The target is the basal-body rod modification protein FlgD from Nitrosomonas.

Target sequence: MSQVQNNSSVSELLASNSGSIKSYRKDEEDPQDRFLKLLVTQMQNQDPLSPMDNAEVTSQMAQISTVSGIDKLNTTLEKLVADSDARRSFEAATMIGRGVLVPGTDMQLENQAAIGGFELAESVDKLTVTVKDSAGITVREIDLGAQAAGVGTFVWDGMANNGNAAADGQYSFALKAIRADKEVSSSALAFGSVSSAQAGKDGALLEVGRLGYVGMDAVKKIF

Starting minibinder: SPDELYRYRIEITREDDDDDDGDDVIVNIFRLPLPDGKPPEGPSLEILEMTKEKVILEGNFNMEQFYHTIFDGISLLRELKNQ

Predicted complex (target, then binder):
């Protein structure tokens, strides 16, 4: 009885819990019933393009809100404490479906295109990319020329130094940056799409393609 | 757009942790593909699991509804710890 039925719609869930609600209980709480009421309230705020569905949900919510006498103090405390967690989850969710640059040398070639990135603390006179296959063998060298400080991207068209097309698949790359005839530091950035997110006490993690989970604070650019 | 509906699976877990004054809450968020690739047409919400430590749900949310769903779920699990 402590668990709500899986796969139930909100309407079915409320009907089943309504039959149980009267059976036994302290008036001050059934936190699960309050949660269900709040979820139904949320359904009322759904897209205006479906006002009929909102009207049906609104009727149920009006009844619930009137009867429950929402625990104002408890809701306020939850709002104060839970707001930071919810905001982190919201921020992480906005990343899902977007491309990002994160630290790393990984590069995926697909349909004759692979994206990589770089971060430079200062402008450089020449930035060279060396693309390597999974065995570490150099496949292509790309001269990007002069580059400004900051975050940038490059695209590899999949052509090897020998003029042949490289096979689609996993590659890596290295950077060499030259300023005033001296090598200067450069940071490699890997590109990937965010497929899911996890938010927790220590921040948010984004699942970025083959790169696995990366910290949201590691993201250098969002597309 | 912030008004656009997407279907999400949201998994909220409260871990009992002895080393702080509040338990850690972990939220896993997945955007689900839709049949025919079309946007959701209206409200939909399913509760897949609801225990003292975990809420798993799927639903159609815009970003405001997503925030409130997460907030309410986190608040529930924290309150249930005290039951």
């Amino acid at each position: 009885m402590s668990q709500v039925q899986n796969n139930s719609s909100v309407s079915e869930l409320l009907a089943s819990n309504s039959g149980s609600i009267k059976s036994y209980r302290k008036d001050e709480e059934d936190p699960q019933d309050r949660f269900l009421k709040l979820l139904v309230t949320q359904m009322q705020n759904q897209d205006p393009l479906s006002p009929m569905d909102n009207a049906e949900v609104t009727s149920q919510m009006a009844q619930i809100s009137t009867v429950s006498g929402i625990d104002k103090l408890n809701t306020t405390l939850e709002k104060l404490v839970a707001d930071s967690d919810a905001r982190r989850s919201f921020e992480a969710a906005t990343m899902i479906g977007r491309g990002v640059l994160v630290p790393g040398t990984d590069m995926q070639l697909e349909n004759q295109a692979a994206i990589g990135g770089f971060e430079l603390a200062e402008s450089v006179d020449k930035l060279t990319v060396t693309v390597k296959d999974s065995a570490g063998i150099t496949v292509r060298e790309i001269d990007l020329g002069a580059q400004a400080a900051g975050v940038g991207t490059f695209v590899w068209d999949g052509m090897a130094n020998n003029g042949n097309a490289a096979a689609d698949g996993q590659y890596s790359f290295a950077l060499k940056a030259i300023r005033a005839d001296k090598e200067v530091s450069s940071s490699a950035l890997a590109f990937g799409s965010v497929s899911s997110a996890q938010a927790g006490k220590d921040g948010a993690l984004l699942e970025v393609g083959r790169l696995g989970y990366v910290g949201m604070d590691a993201v250098k650019k969002i597309f | 757009s912030p008004d656009e509906l997407y279907r999400y699976r949201i998994e909220i877990t409260r871990e009992d942790d002895d080393d702080d004054d509040g338990d850690d809450v972990i939220v896993n968020i997945f955007r689900l593909p839709l049949p025919d690739g079309k946007p959701p047409e209206g409200p939909s919400l399913e509760i897949l699991e609801m225990t003292k430590e975990k809420v798993i749900l799927e639903g159609n949310f815009n970003m405001e509804q997503f925030y409130h769903t997460i907030f309410d779920g986190i608040s529930l699990l924290r309150e249930l710890k005290n039951q």

All structures and changes in binding described here are predicted, not measured.

Introduced into the binder's helix, S75L leaves predicted affinity about the same. Ser75 only grazes target Ala82, whereas leucine rests against both Ala82 and Lys79. The added contact brings no clear gain, and the starting design remains the template.

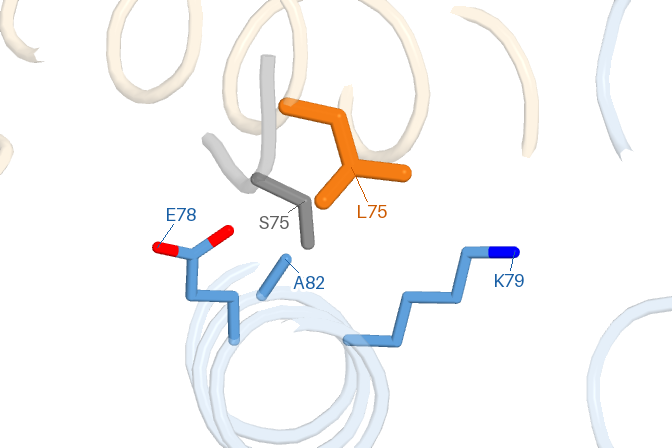
S75L beside target Glu78, Lys79 and Ala82, with the old side chain gray, the new one orange and the target blue. Throughout, dashed lines are the polar contacts of just the one model drawn; only those that persist from model to model count as bonds in the text.

D24A is predicted to make a worse binder. In a binder loop, Asp24 forms a salt bridge with target Lys201. Alanine still touches the lysine but cannot pair with its charge, which probably accounts for the loss. Asp24 stays.

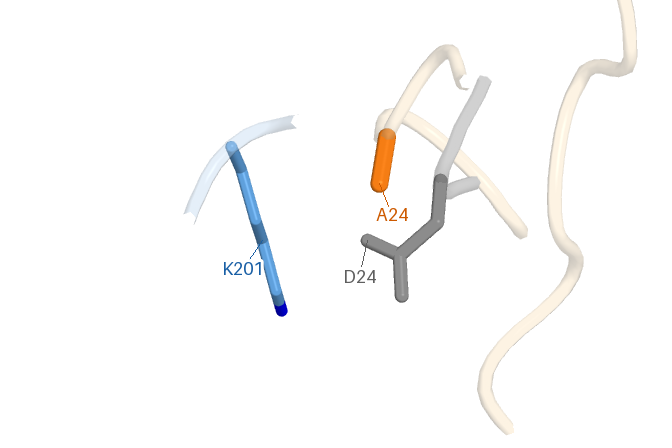
D24A with target Lys201.

In the modelled complex, the L48I/I74L/L76I variant binds about as favorably as the template, though in a different pose. Binder strand position 48 has no steady target contact either way. In the helix, residue 74 keeps target Asp85 and trades Ala82 for Ala86, while residue 76 leaves target Pro31, Gln32 and Phe35 for Leu36. These swaps preserve hydrophobic character, and none is kept.

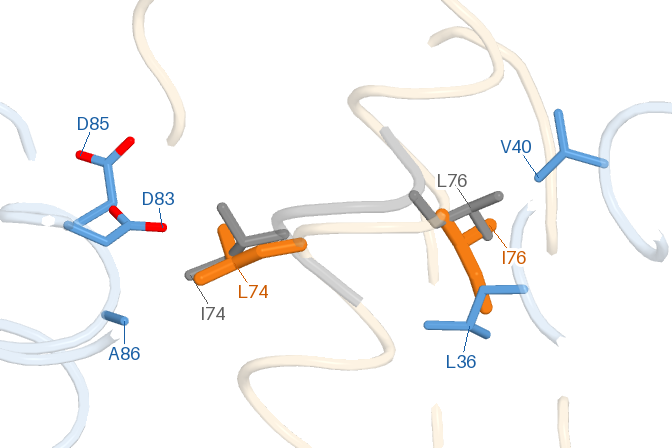
I74L/L76I with target Leu36, Val40, Asp83, Asp85 and Ala86, the old binder overlaid on the new pose.

With E79Q, predicted affinity falls. Glu79, in the binder helix, lies against target Pro31 and forms a salt bridge with Arg34, but neutral glutamine holds neither contact. The pose shifts, and binder Leu45 also loses target Leu39 and Met43. The charge pair may help anchor this template, which keeps Glu79.

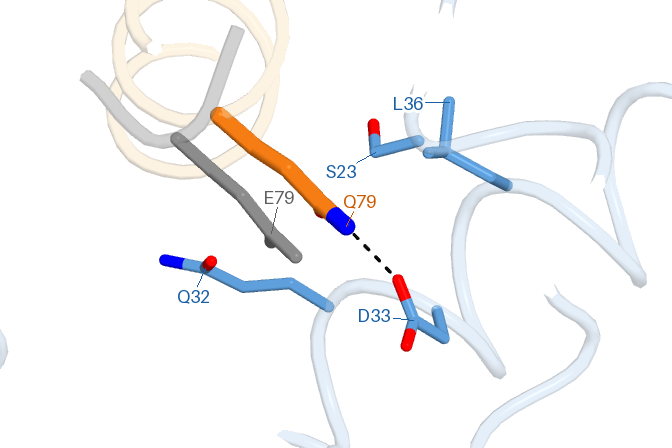
E79Q with target Ser23, Gln32, Asp33 and Leu36, the old binder overlaid on the new pose.

M50V is probably a neutral change, according to the prediction. From a binder strand, Met50 reaches target Gln32, Phe35 and Leu36, while the shorter valine has no steady partner. As the pose moves, binder Leu45 and Val55 lose hydrophobic contacts and Tyr67 gains target Arg87. The Met50 contacts appear dispensable, but the template is unchanged.

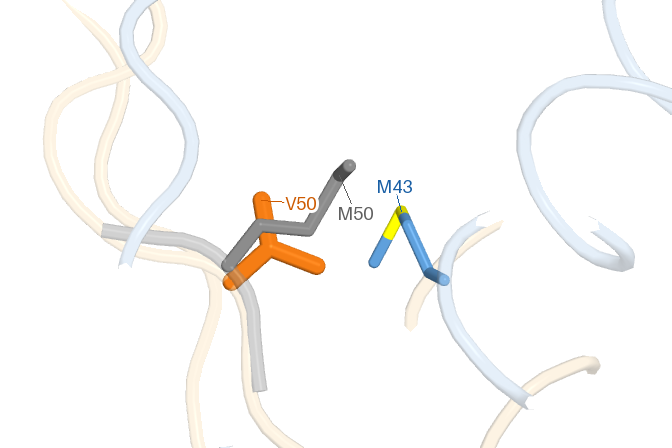
M50V with target Met43, the old binder overlaid on the new pose.

The R31I/L48S/E79Y variant binds far less favorably than the template in the model and cannot be placed reliably on the target. It replaces binder Arg31, which lies against target Ile96, puts a polar residue at strand position 48, and removes the salt bridge to target Arg34. That last loss may contribute, as with E79Q, but the effects cannot be separated. All three mutations are dropped.

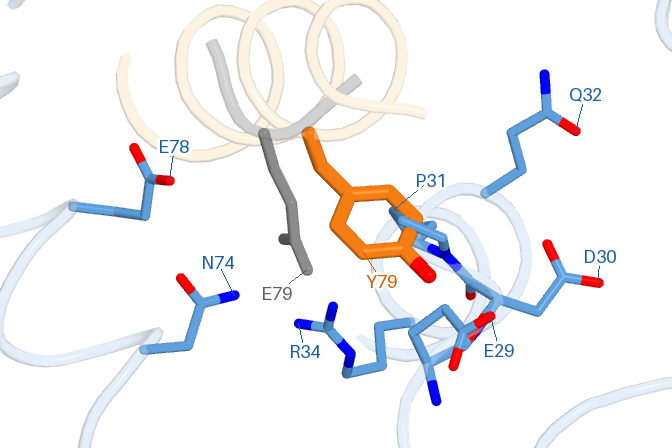
E79Y near target Pro31, Gln32, Arg34 and Glu78, the variant overlaid on the earlier pose.

Introduced together, M50S/I70L/S75L improve predicted affinity. Ser50 gives up the methionine's contacts, Leu70 in the helix keeps target Ala86 and adds Ser89, and Leu75 sits against target Ala82. The pose shifts, bringing binder Val25 onto target Asp85, while Leu45, Val55 and Asn60 each lose a contact. Closer packing along the target helix is a plausible cause, though no single mutation can be credited, and S75L alone was neutral. This variant becomes the template.

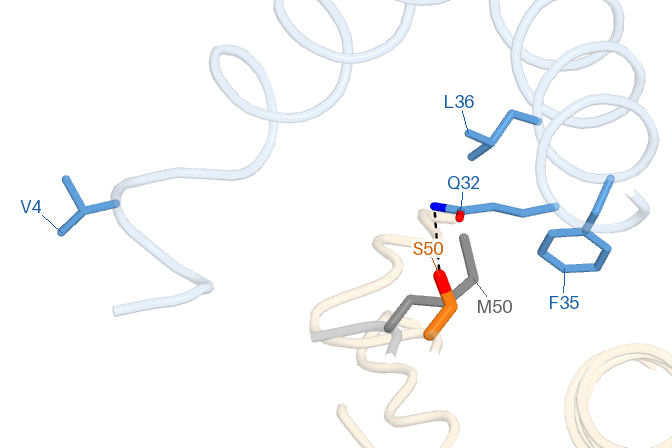
M50S with target Val4, Gln32, Phe35 and Leu36.

F30Y is expected to make little difference to binding. Either ring at this binder strand position lies against target Ser196, and the added hydroxyl finds no new partner. The pose moves and binder Arg78 loses a salt bridge to target Asp85. Phe30 is retained.

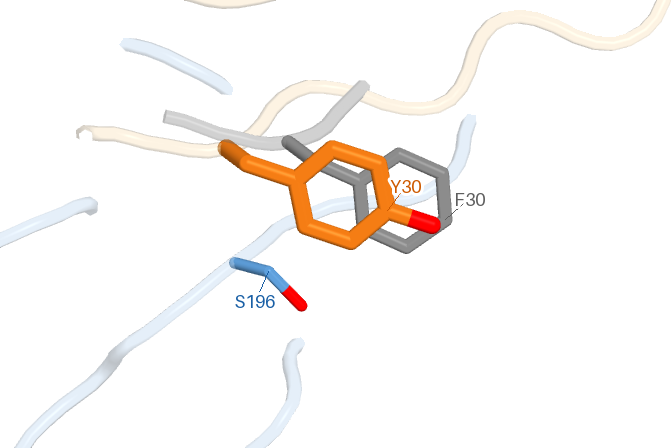
F30Y with target Ser196.

Modelled with the target, the D19V/Q65I/Y67E variant binds far less favorably than the template, and its placement is uncertain. Binder Asp19, in a loop, only brushes target Lys201, and Gln65 in the helix hydrogen-bonds to target Asn54. Tyr67 does more, hydrogen-bonding to target Asp83 and contacting Ala86, Arg87 and Phe90. Replacing its ring with a negative charge near Asp83 is a likely culprit, though not tested alone. The variant is discarded.

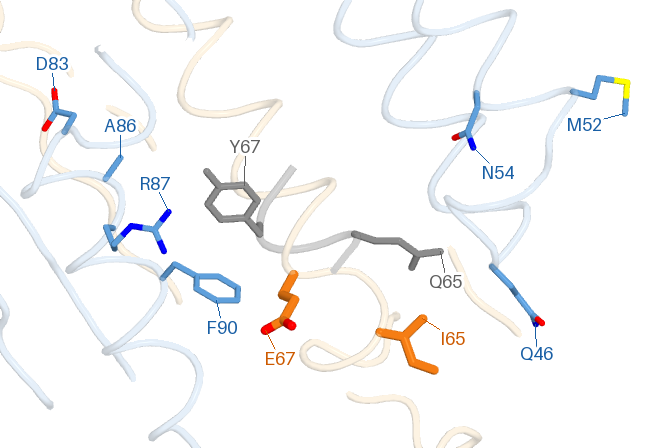
Q65I and Y67E with target Gln46, Asn54, Asp83, Ala86, Arg87 and Phe90.

With E15V/N28H/E79M, predicted affinity is conserved. Binder loop residue 15 loses its faint contact with target Gly200, Lys201 and Asp202. On the strand, His28 still touches target Gln198 but hydrogen-bonds to Tyr213 instead. Met79 has no steady partner, but in this template Glu79 merely grazes target Ser68, so there is no salt bridge to lose. In the shifted pose, binder Leu70 gains target Phe90, and binder Arg78 switches from target Asp85 to Glu78. The template stands.

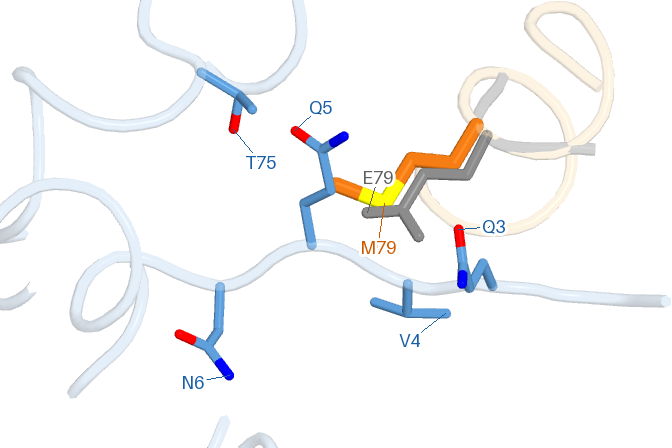
E79M with target Gln3, Val4, Gln5, Asn6 and Thr75, the old binder overlaid on the new pose.

E64T is likely neutral for predicted binding. Glu64, in the binder helix, hydrogen-bonds to target Asn54, a contact the shorter threonine does not make. The pose adjusts, with binder Leu70 gaining target Phe90 and Leu76 trading target Gln32 for Phe35. Either the hydrogen bond matters little or the new packing offsets it. Glu64 stays.

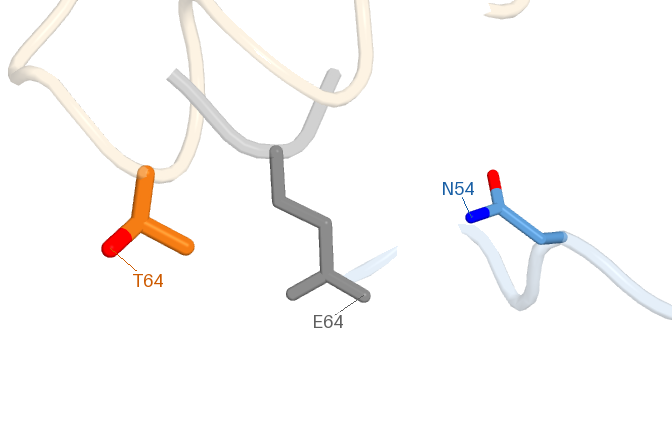
E64T with target Asn54.

In the computed complex, the E15D variant binds about as well as the template. Glu15 barely reaches the target loop, whereas Asp15 forms a salt bridge with target Lys201. Binder Asp24 loses its own bridge to that lysine as the pose shifts, so one charge pair seems simply to replace another. The mutation is not adopted.

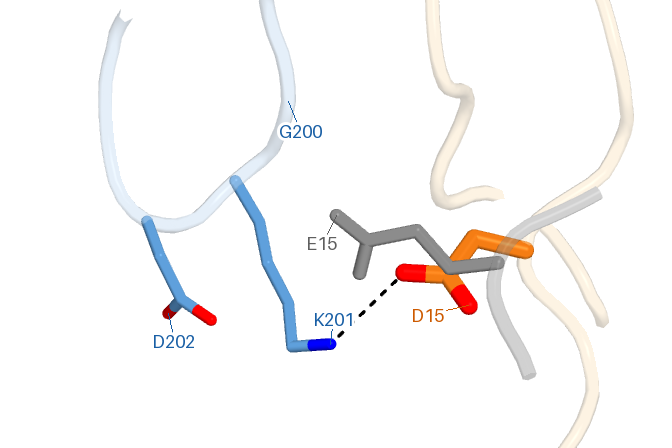
E15D with target Gly200, Lys201 and Asp202.

Introduced into the binder, E79K leaves predicted affinity essentially unchanged. Lysine has no steady target contact, and the shifted pose takes binder Leu76 off target Gln32. Charge reversal is probably tolerated because Glu79 no longer pairs with target Arg34, as it did when E79Q was tried. The template is kept.

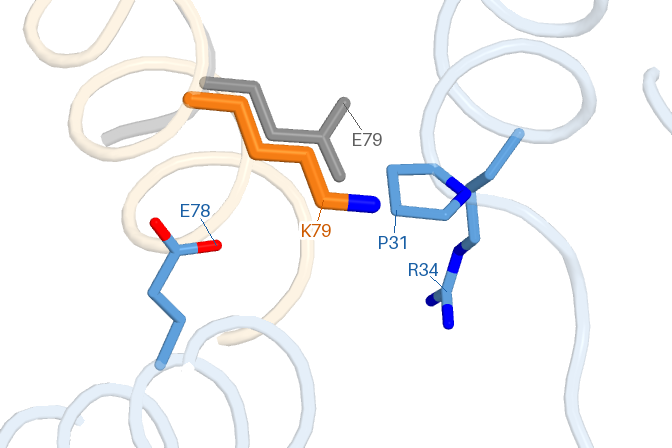
E79K with target Pro31, Arg34 and Glu78, the old binder overlaid on the new pose.

F66L is predicted to make a much better binder. In the binder helix, Phe66 contacts target Phe90 and Ala93, and leucine keeps only Phe90. The pose shifts so that binder Leu70 also reaches Phe90, and binder Arg78 pairs with target Glu78 instead of Asp85. The smaller side chain may let the helix seat better. However, both secondary changes also occur in the neutral E15V/N28H/E79M variant, so the contacts do not fully explain the gain. F66L joins the template.

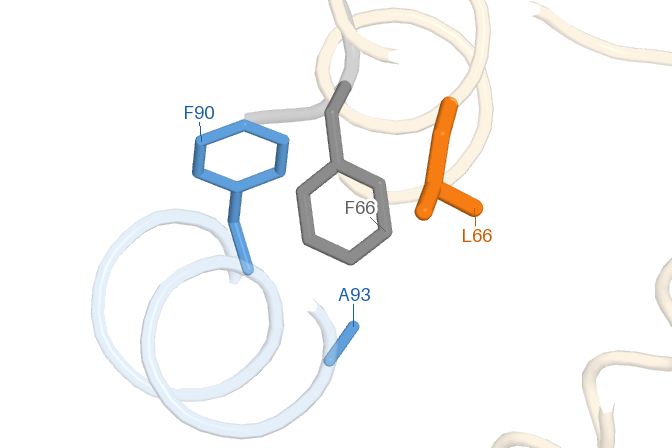
F66L with target Phe90 and Ala93.

Modelled on this new background, the F30Y variant binds about as favorably as the template. The pose moves, but tyrosine again just reproduces the phenylalanine's contact with target Ser196. Phe30 remains.

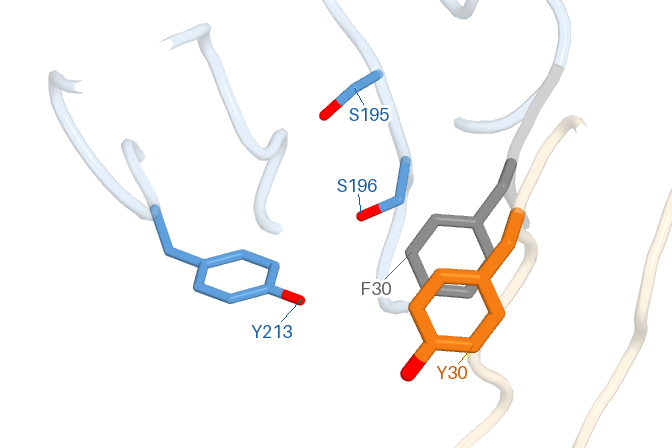
F30Y with target Ser195, Ser196 and Tyr213.

With L57K/L76Y/E79R, predicted affinity drops sharply and no reliable binding arrangement emerges. Binder Leu57, on a strand, has no steady target contact, so a lysine there might disturb the binder's own core. Tyrosine may be too bulky where Leu76 meets target Phe35. Position 79 is off the interface in this template and earlier tolerated lysine, making arginine a less likely cause. None of the three is isolated, and none is kept.

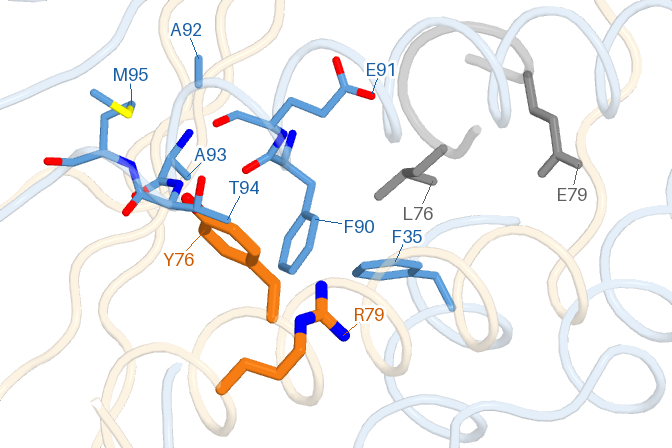
L76Y and E79R with target Phe35 and residues Phe90 through Met95, the variant overlaid on the earlier pose.

The best design overall carries M50S/F66L/I70L/S75L. It is predicted to bind far better than the starting design, with a confidently modelled interface.

Final sequence: SPDELYRYRIEITREDDDDDDGDDVIVNIFRLPLPDGKPPEGPSLEILESTKEKVILEGNFNMEQLYHTLFDGILLLRELKNQ

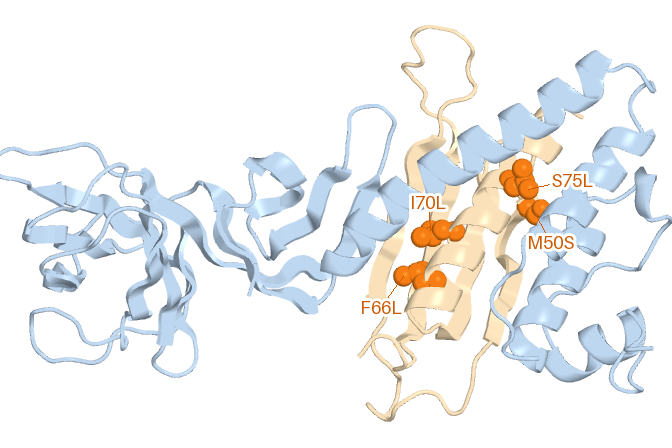
The final complex, with the target pale blue, the binder pale orange and side chains that differ from the start as orange spheres.

The predictions favor a binder that pairs a strand with the target and lays a helix along target Glu78 to Phe90. On the strand, binder Val27 and Ile29 make backbone hydrogen bonds to target Ala199 and Ala197, and their hydrophobic side chains cover target Ser89, Ala93 and Ile96. These two positions were never varied. Position 30 accepts phenylalanine or tyrosine.

On the helix, leucine is clearly preferred to phenylalanine at binder position 66, where it joins Met63, Tyr67 and Leu70 around target Phe90. Tyr67 also hydrogen-bonds to target Asp83. Binder Phe71, Ile74 and Leu75 supply hydrophobic cover around target Ala82, and binder Arg78 pairs with target Glu78. Aliphatic binder residues at 45, 47 and 76 meet target Phe35, Leu36 and Leu39, while position 50 can be small. Target Lys201 favors an acidic partner in the binder loop, supplied in different models by Asp24, Asp15 or Asp19.

The predictions argue against removing a salt bridge without a replacement, although binder Glu79 seems to matter only in poses where it reaches target Arg34. More tentatively, since these mutations were tried only in combinations, they advise against an acid at binder position 67, a large aromatic at 76, and polar or charged replacements for binder Leu48 and Leu57.